Client: How does this 65-residue minibinder sit on its target, a nuclear transport factor 2 family protein from Flavobacteriaceae?

Target: MKKIFFVFILITIFMTQVQAQNNDIQLIEKTINYYLDGMTKHNAKSFEKAFHPNATMKWIDKKYEEVNAIEALSAYVNANDPVKTKTSIMAINTAGDAANAQLELEYDTFSYIDFMHLLKIDGKWKIVSKTYSTKTKSNKE

Starting design: EPKRDYGLSPGARAAARRLVEFAREGKIAQVRYVLKMLPEDLKERTKLWLYDVLGEDIRRAVEDV

Structure prediction before any mutation:
Amino acid sequence: MKKIFFVFILITIFMTQVQAQNNDIQLIEKTINYYLDGMTKHNAKSFEKAFHPNATMKWIDKKYEEVNAIEALSAYVNANDPVKTKTSIMAINTAGDAANAQLELEYDTFSYIDFMHLLKIDGKWKIVSKTYSTKTKSNKE
Amino acid sequence: EPKRDYGLSPGARAAARRLVEFAREGKIAQVRYVLKMLPEDLKERTKLWLYDVLGEDIRRAVEDV
Repeated sequence: MKKIFFVFILITIFMTQVQAQNNDIQLIEKTINYYLDGMTKHNAKSFEKAFHPNATMKWIDKKYEEVNAIEALSAYVNANDPVKTKTSIMAINTAGDAANAQLELEYDTFSYIDFMHLLKIDGKWKIVSKTYSTKTKSNKE
Repeated sequence: EPKRDYGLSPGARAAARRLVEFAREGKIAQVRYVLKMLPEDLKERTKLWLYDVLGEDIRRAVEDV
């Protein structure tokens, strides 16, 4: 086999891997947007498209708390009306069928900072774990 | 199932019924999460709904939320 063909094969393999990673980022963004739609428009059905059915949400409230994500978030958004929210996807990192993302949901006086862990399951990205904290906005100078 | 009107919208009443289901299943963390995330006025009226339906045990579990 000539060295020129070998180098061509290696370049083709690298370009294919770069394209596959770009597609995964776009698909992860789609999954995250279902979550953001649920939170900002109070569309509980969108959470079923974003989360794995067994996904959990965890936070500290005096102690470690853990709930089923779809159940808790759906009950919350069904209980009240949406308010103005600015959302940002701050980072997405992938490795094969695993990923994480950092989000901000910005309200008038505070933000939620969300950390998501995702898996690619049957060709679809699902959020399997959410942790979050609240960031208070101050010094609006 | 409550004995009184607490001024909840239809959506808020459906959510309160879901919280009753969570409590009966022992899922107190879910009840506390939803209450914590509600605006203060809605949170307090939802608590009163839960107290009416479920009695003293739920009050002890969520009064500090």

Consultant: Every structure and binding effect here is a computed estimate, plausible but unmeasured. The binder's second helix lays Tyr33 against target Met57, Trp59, Ala72, Leu73 and Tyr132, while its Val34 and Met37 meet target Tyr76. From the first helix, Ala15 rests on target Ala79, and Phe22 on target Glu71 and Ala75. Binder Lys27 and Asp64 form salt bridges with target Glu71 and Lys62, respectively. This design is the baseline until a variant outranks it.

Client: What does the binder substitution p.Leu38Met do?

Consultant: The variant ranks about the same, so the baseline stays. In the loop after helix 2, leucine rests against target Ala79 and Asn80, which methionine only grazes. Binder Tyr33 gains contact with target Tyr76, perhaps compensating.

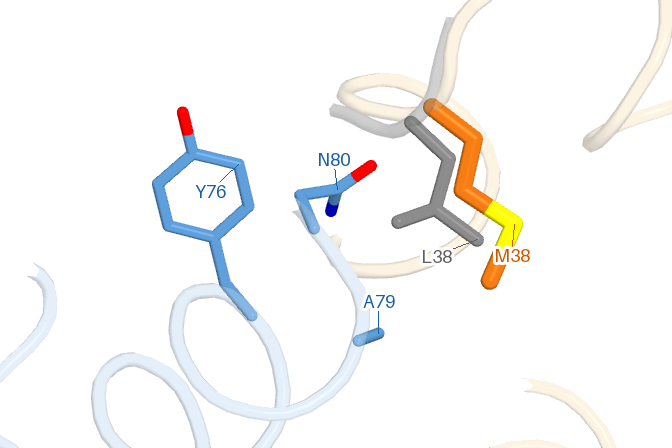
Substitution p.Leu38Met, old side chain gray and new orange, with target Tyr76, Ala79 and Asn80 in blue. Dashes in these pictures mark polar contacts in a single prediction; some don't hold up in repeat predictions, and the text doesn't count them.

Client: And p.Thr46Met, in helix 3?

Consultant: It is predicted to improve binding and joins the baseline. Threonine has no lasting target contact, and methionine merely brushes target Ala79, too little to explain the gain clearly.

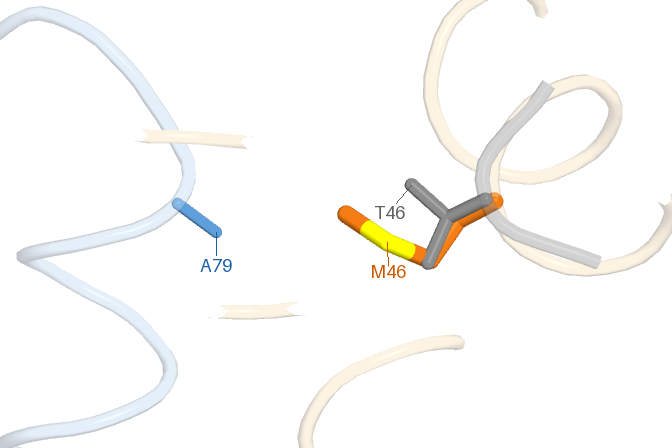
Substitution p.Thr46Met with target Ala79.

Client: What about p.Ala29Ile together with p.Asp64Glu?

Consultant: The ranking is essentially unchanged, and neither is kept. In helix 2, Ile29 settles against target Trp59, Glu65 and Val67, which alanine only skims, while binder Glu64 loses the salt bridge to target Lys62. A gain and a loss may be cancelling.

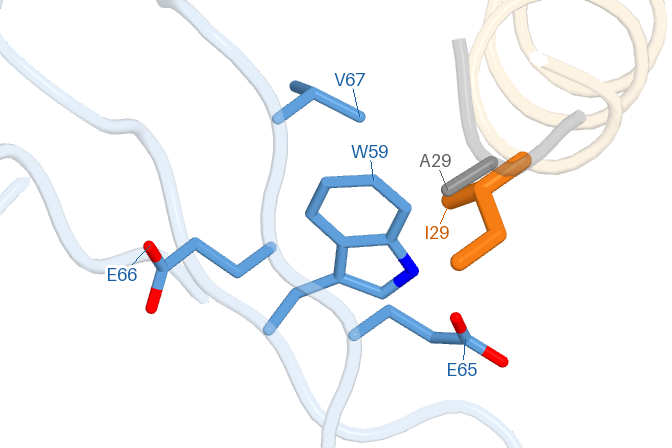
Substitution p.Ala29Ile with target Trp59, Glu65, Glu66 and Val67.

Client: How does p.Leu38Gly fare?

Consultant: It ranks far worse. In this baseline, leucine leans on target Tyr76 and Asn80, which glycine hardly reaches. Removing the side chain probably costs hydrophobic packing and loosens the loop.

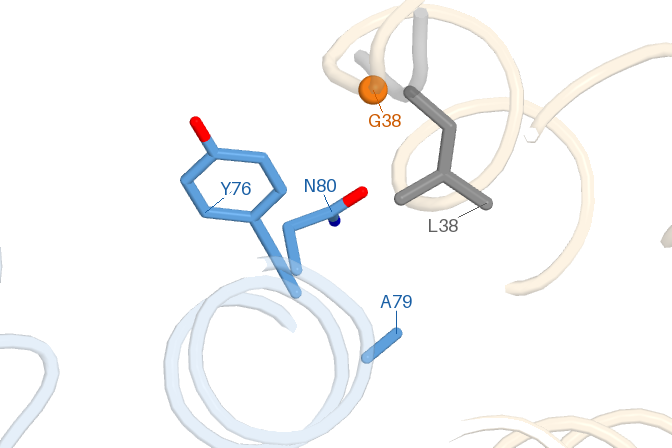
Substitution p.Leu38Gly with target Tyr76, Ala79 and Asn80.

Client: What happens with p.Tyr33Ala?

Consultant: This is predicted to impair binding. Alanine touches target Trp59 and Val67 but gives up tyrosine's reach to Met57, Ala72, Leu73 and Tyr132. A methyl group seems too small for this broad, largely hydrophobic patch.

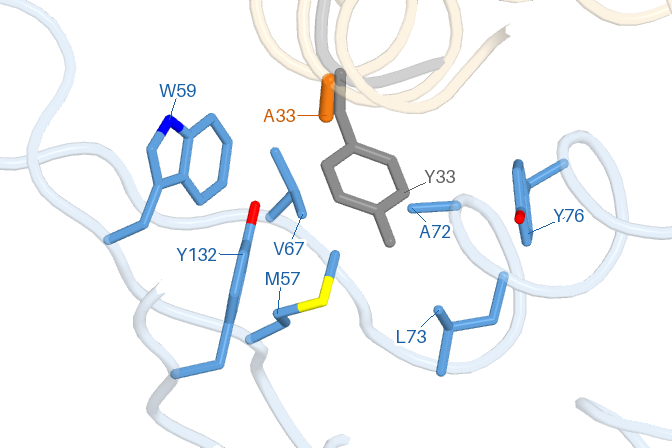
Substitution p.Tyr33Ala with target Met57, Trp59, Val67, Ala72, Leu73 and Tyr132.

Client: Does p.Met46Leu change anything?

Consultant: It ranks about level, so Met46 stays. Leucine loses the faint touch on target Ala79, suggesting that this contact matters little. Both residues favor helices more than threonine does, which might explain the earlier gain.

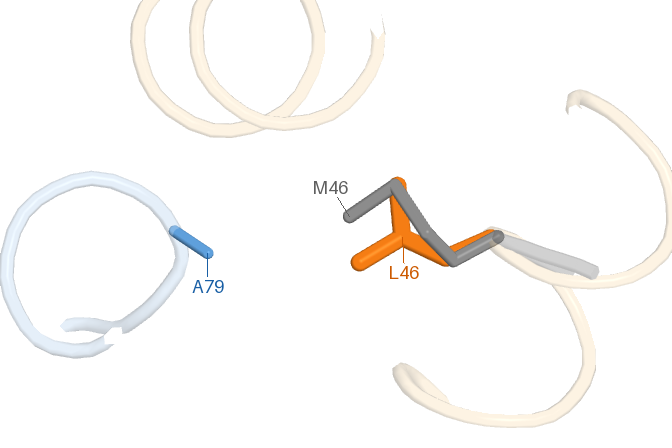
Substitution p.Met46Leu with target Ala79.

Client: What about combining p.Phe22Asn and p.Gln30Lys?

Consultant: The pair ranks far worse. In the baseline, binder Phe22 covers target Glu71 and Ala75, while Gln30, in binder helix 2, touches target Val67 and hydrogen-bonds to Glu71. The variant cannot be placed reliably on the target, so its contacts are unknown, and neither substitution can be blamed alone.

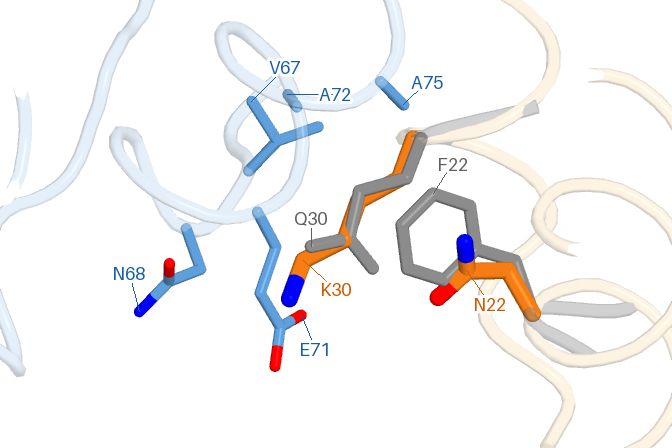
Substitutions p.Phe22Asn and p.Gln30Lys overlaid on the baseline pose, with target Val67, Asn68, Glu71, Ala72 and Ala75.

Client: And p.Val34Ile?

Consultant: It is predicted to impair binding severely. Both side chains sit against target Ala75 and Tyr76, so the contacts don't explain it. Possibly there is no room for the extra carbon.

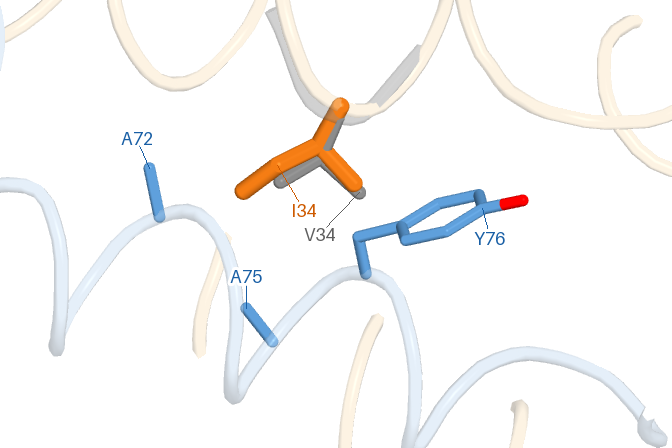
Substitution p.Val34Ile with target Ala72, Ala75 and Tyr76.

Client: Where does p.Ala29His land?

Consultant: It ranks worse. Histidine replaces alanine's glancing contacts with a hydrogen bond to target Glu65. However, binder Arg32 loses its salt bridge to target Asp61, and binder Phe22 and Val34 lose target Ala75 and Tyr76, respectively. Those losses appear to outweigh the new bond.

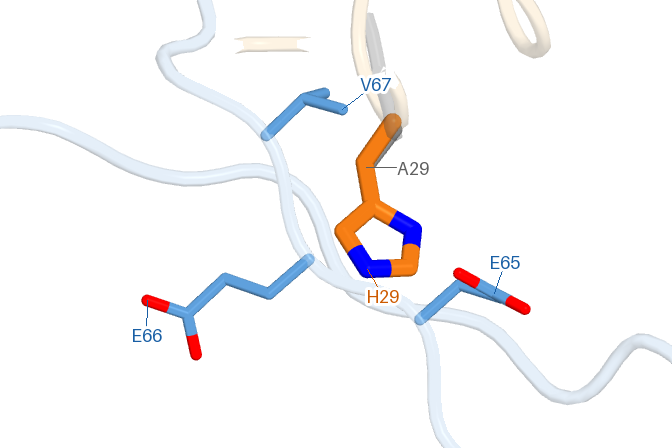
Substitution p.Ala29His with target Glu65, Glu66 and Val67.

Client: What does p.Ala15Asn do?

Consultant: The variant ranks far worse. Asparagine keeps alanine's contact with target Ala79 and hydrogen-bonds to the backbone of target Asn78, but binder Leu38 comes off target Tyr76. The larger side chain may disturb a close fit.

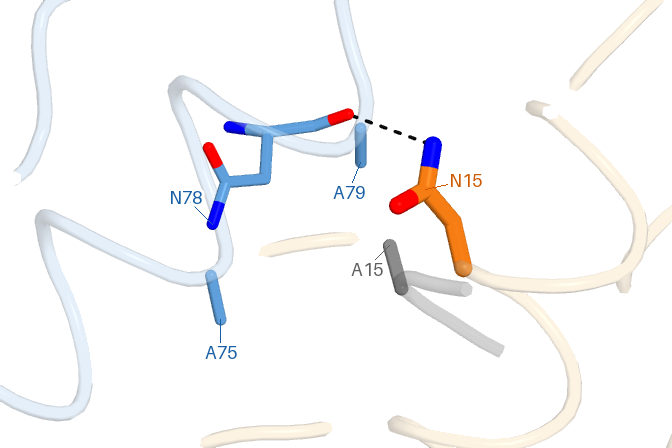
Substitution p.Ala15Asn with target Ala75, Asn78 and Ala79.

Client: How about p.Val62Ile, in helix 4?

Consultant: It ranks better and is carried forward. Neither residue holds a target contact, though binder Gln30 gains a hydrogen bond to the backbone of target Asn68. The effect is presumably indirect, perhaps through the binder's own packing.

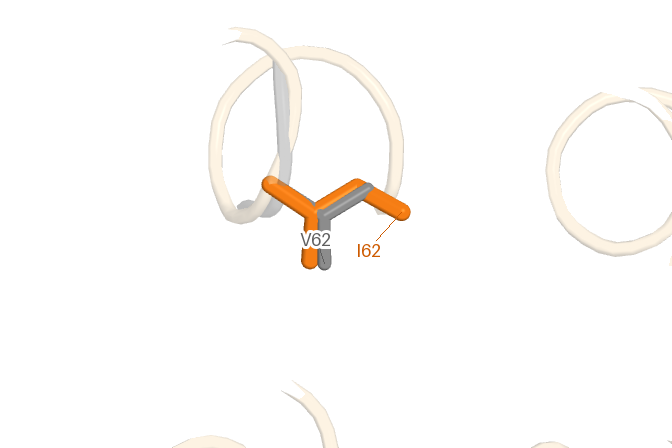
Substitution p.Val62Ile, with no target residue near enough to draw.

Client: And p.Tyr33Ile?

Consultant: That is predicted to impair binding. Isoleucine retains target Trp59, Val67 and Tyr132 but loses Met57, Ala72 and Leu73. Binder Met37 picks up target Leu73, while binder Gln30 loses its bond to target Asn68. In this setting, the smaller residue apparently fits less well.

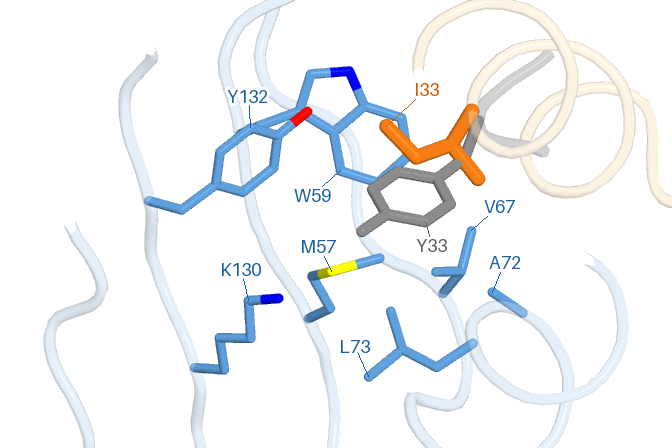
Substitution p.Tyr33Ile with target Met57, Trp59, Val67, Ala72, Leu73 and Tyr132.

Client: What does p.Asp64Glu do on its own?

Consultant: It ranks worse. The charge near the binder's C-terminus is unchanged, yet the salt bridge to target Lys62 disappears again, suggesting that the longer side chain misplaces the carboxylate.

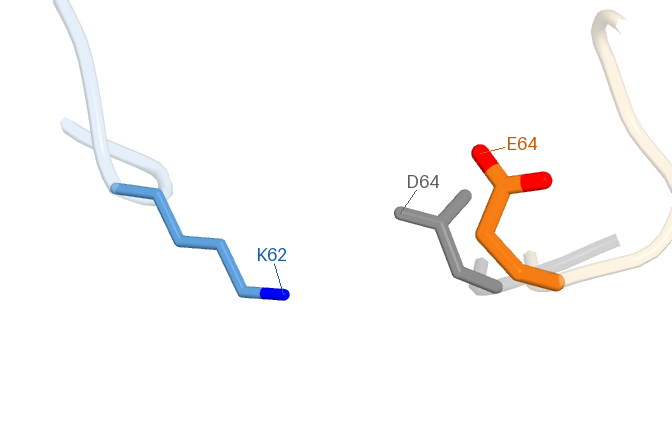
Substitution p.Asp64Glu with target Lys62.

Client: How does p.Ala15Val compare with the baseline?

Consultant: It is predicted to impair binding greatly. Valine touches target Asn78 as well as Ala79, but binder Leu42 loses target Asn80, and binder Gln30 its bond to target Asn68. As with asparagine, added bulk may push the neighboring surfaces apart.

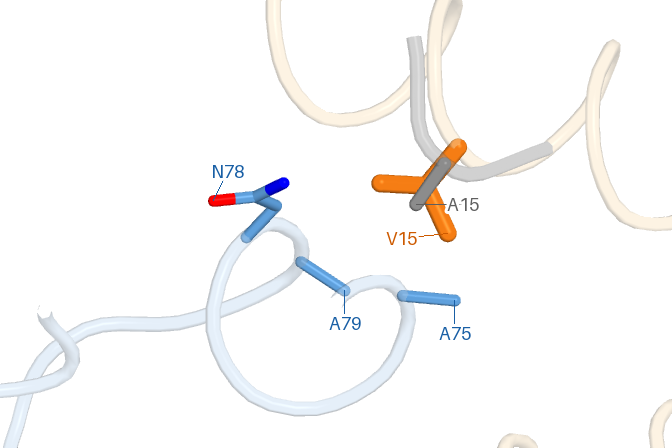
Substitution p.Ala15Val with target Ala75, Asn78 and Ala79.

Client: What about p.Arg32Lys, in helix 2?

Consultant: This variant ranks far worse. Arginine pairs with target Asp61, despite the like charge of target Lys62 nearby. Lysine pairs with target Glu65 instead, and binder Gln30 lets go of target Asn68. Which acid is reached seems to matter, beyond simply having a positive charge.

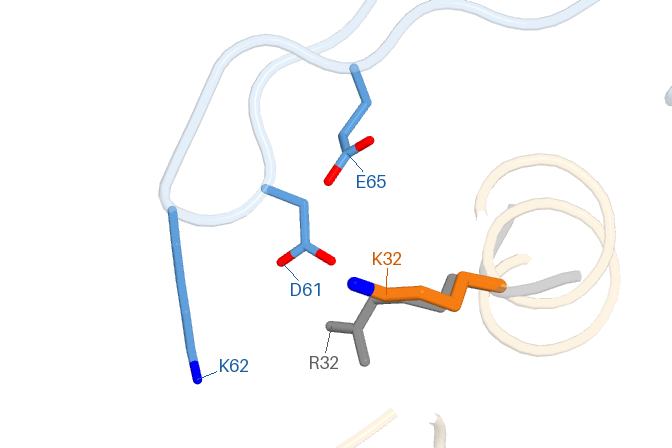
Substitution p.Arg32Lys with target Asp61, Lys62 and Glu65.

Client: And p.Gln30Ser together with p.Tyr33Ile?

Consultant: Together they are predicted to improve binding, and both enter the baseline. Ser30 only grazes target Val67 and Glu71, giving up glutamine's hydrogen bonds to target Asn68 and Glu71. Ile33 again meets target Trp59, Val67 and Tyr132, with binder Met37 reaching target Leu73. Since Ile33 alone ranks worse, serine makes the difference in its company, though it is untested by itself. The contacts don't show why; perhaps shortening both side chains lets the helix settle.

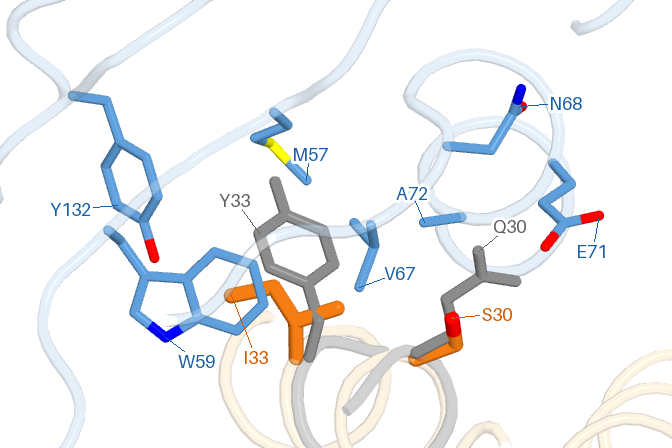
Substitutions p.Gln30Ser and p.Tyr33Ile with target Trp59, Val67, Asn68, Glu71 and Tyr132.

Client: Which design is best overall?

Consultant: The one carrying p.Gln30Ser, p.Tyr33Ile, p.Thr46Met and p.Val62Ile. It ranks far better than the start, and its interface is predicted with confidence.

Final design: EPKRDYGLSPGARAAARRLVEFAREGKIASVRIVLKMLPEDLKERMKLWLYDVLGEDIRRAIEDV

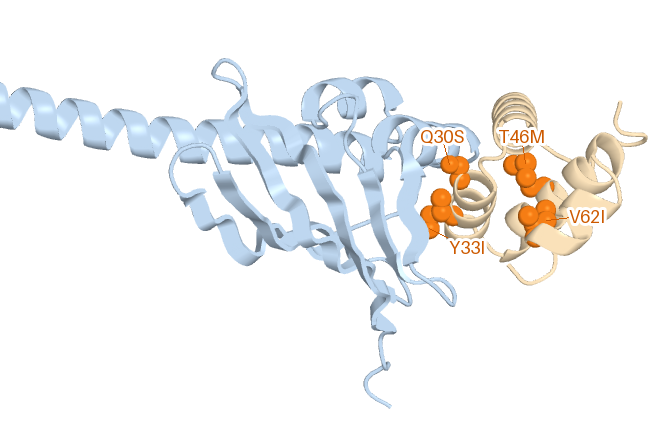
The final complex, target pale blue and binder pale orange, with side chains that differ from the start as orange spheres.

Client: So what does this target want from a binder?

Consultant: The predictions favor a closely fitted hydrophobic face. Binder Ile33, paired with a small Ser30, covers target Trp59, Val67 and Tyr132. Binder Val34, Met37 and Leu38 gather around target Tyr76, flanked by binder Phe22 over target Glu71 and Ala75, and tiny binder Ala15 against target Ala79.

Around that face, they favor well-placed charges: binder Arg32 to target Asp61, and binder Asp64 to target Lys62. Binder Arg18 and Lys27 also pair with target Glu71, though neither is varied. Away from the main contacts, methionine or leucine suits binder position 46, and isoleucine position 62.

They disfavor enlarging binder Ala15 or Val34, stripping the side chain at 33 or 38, histidine at 29, and Asn22 combined with Lys30. Even charge-preserving swaps at 32 and 64 rank worse, and a new hydrogen bond is no assurance of a gain when packing is lost elsewhere.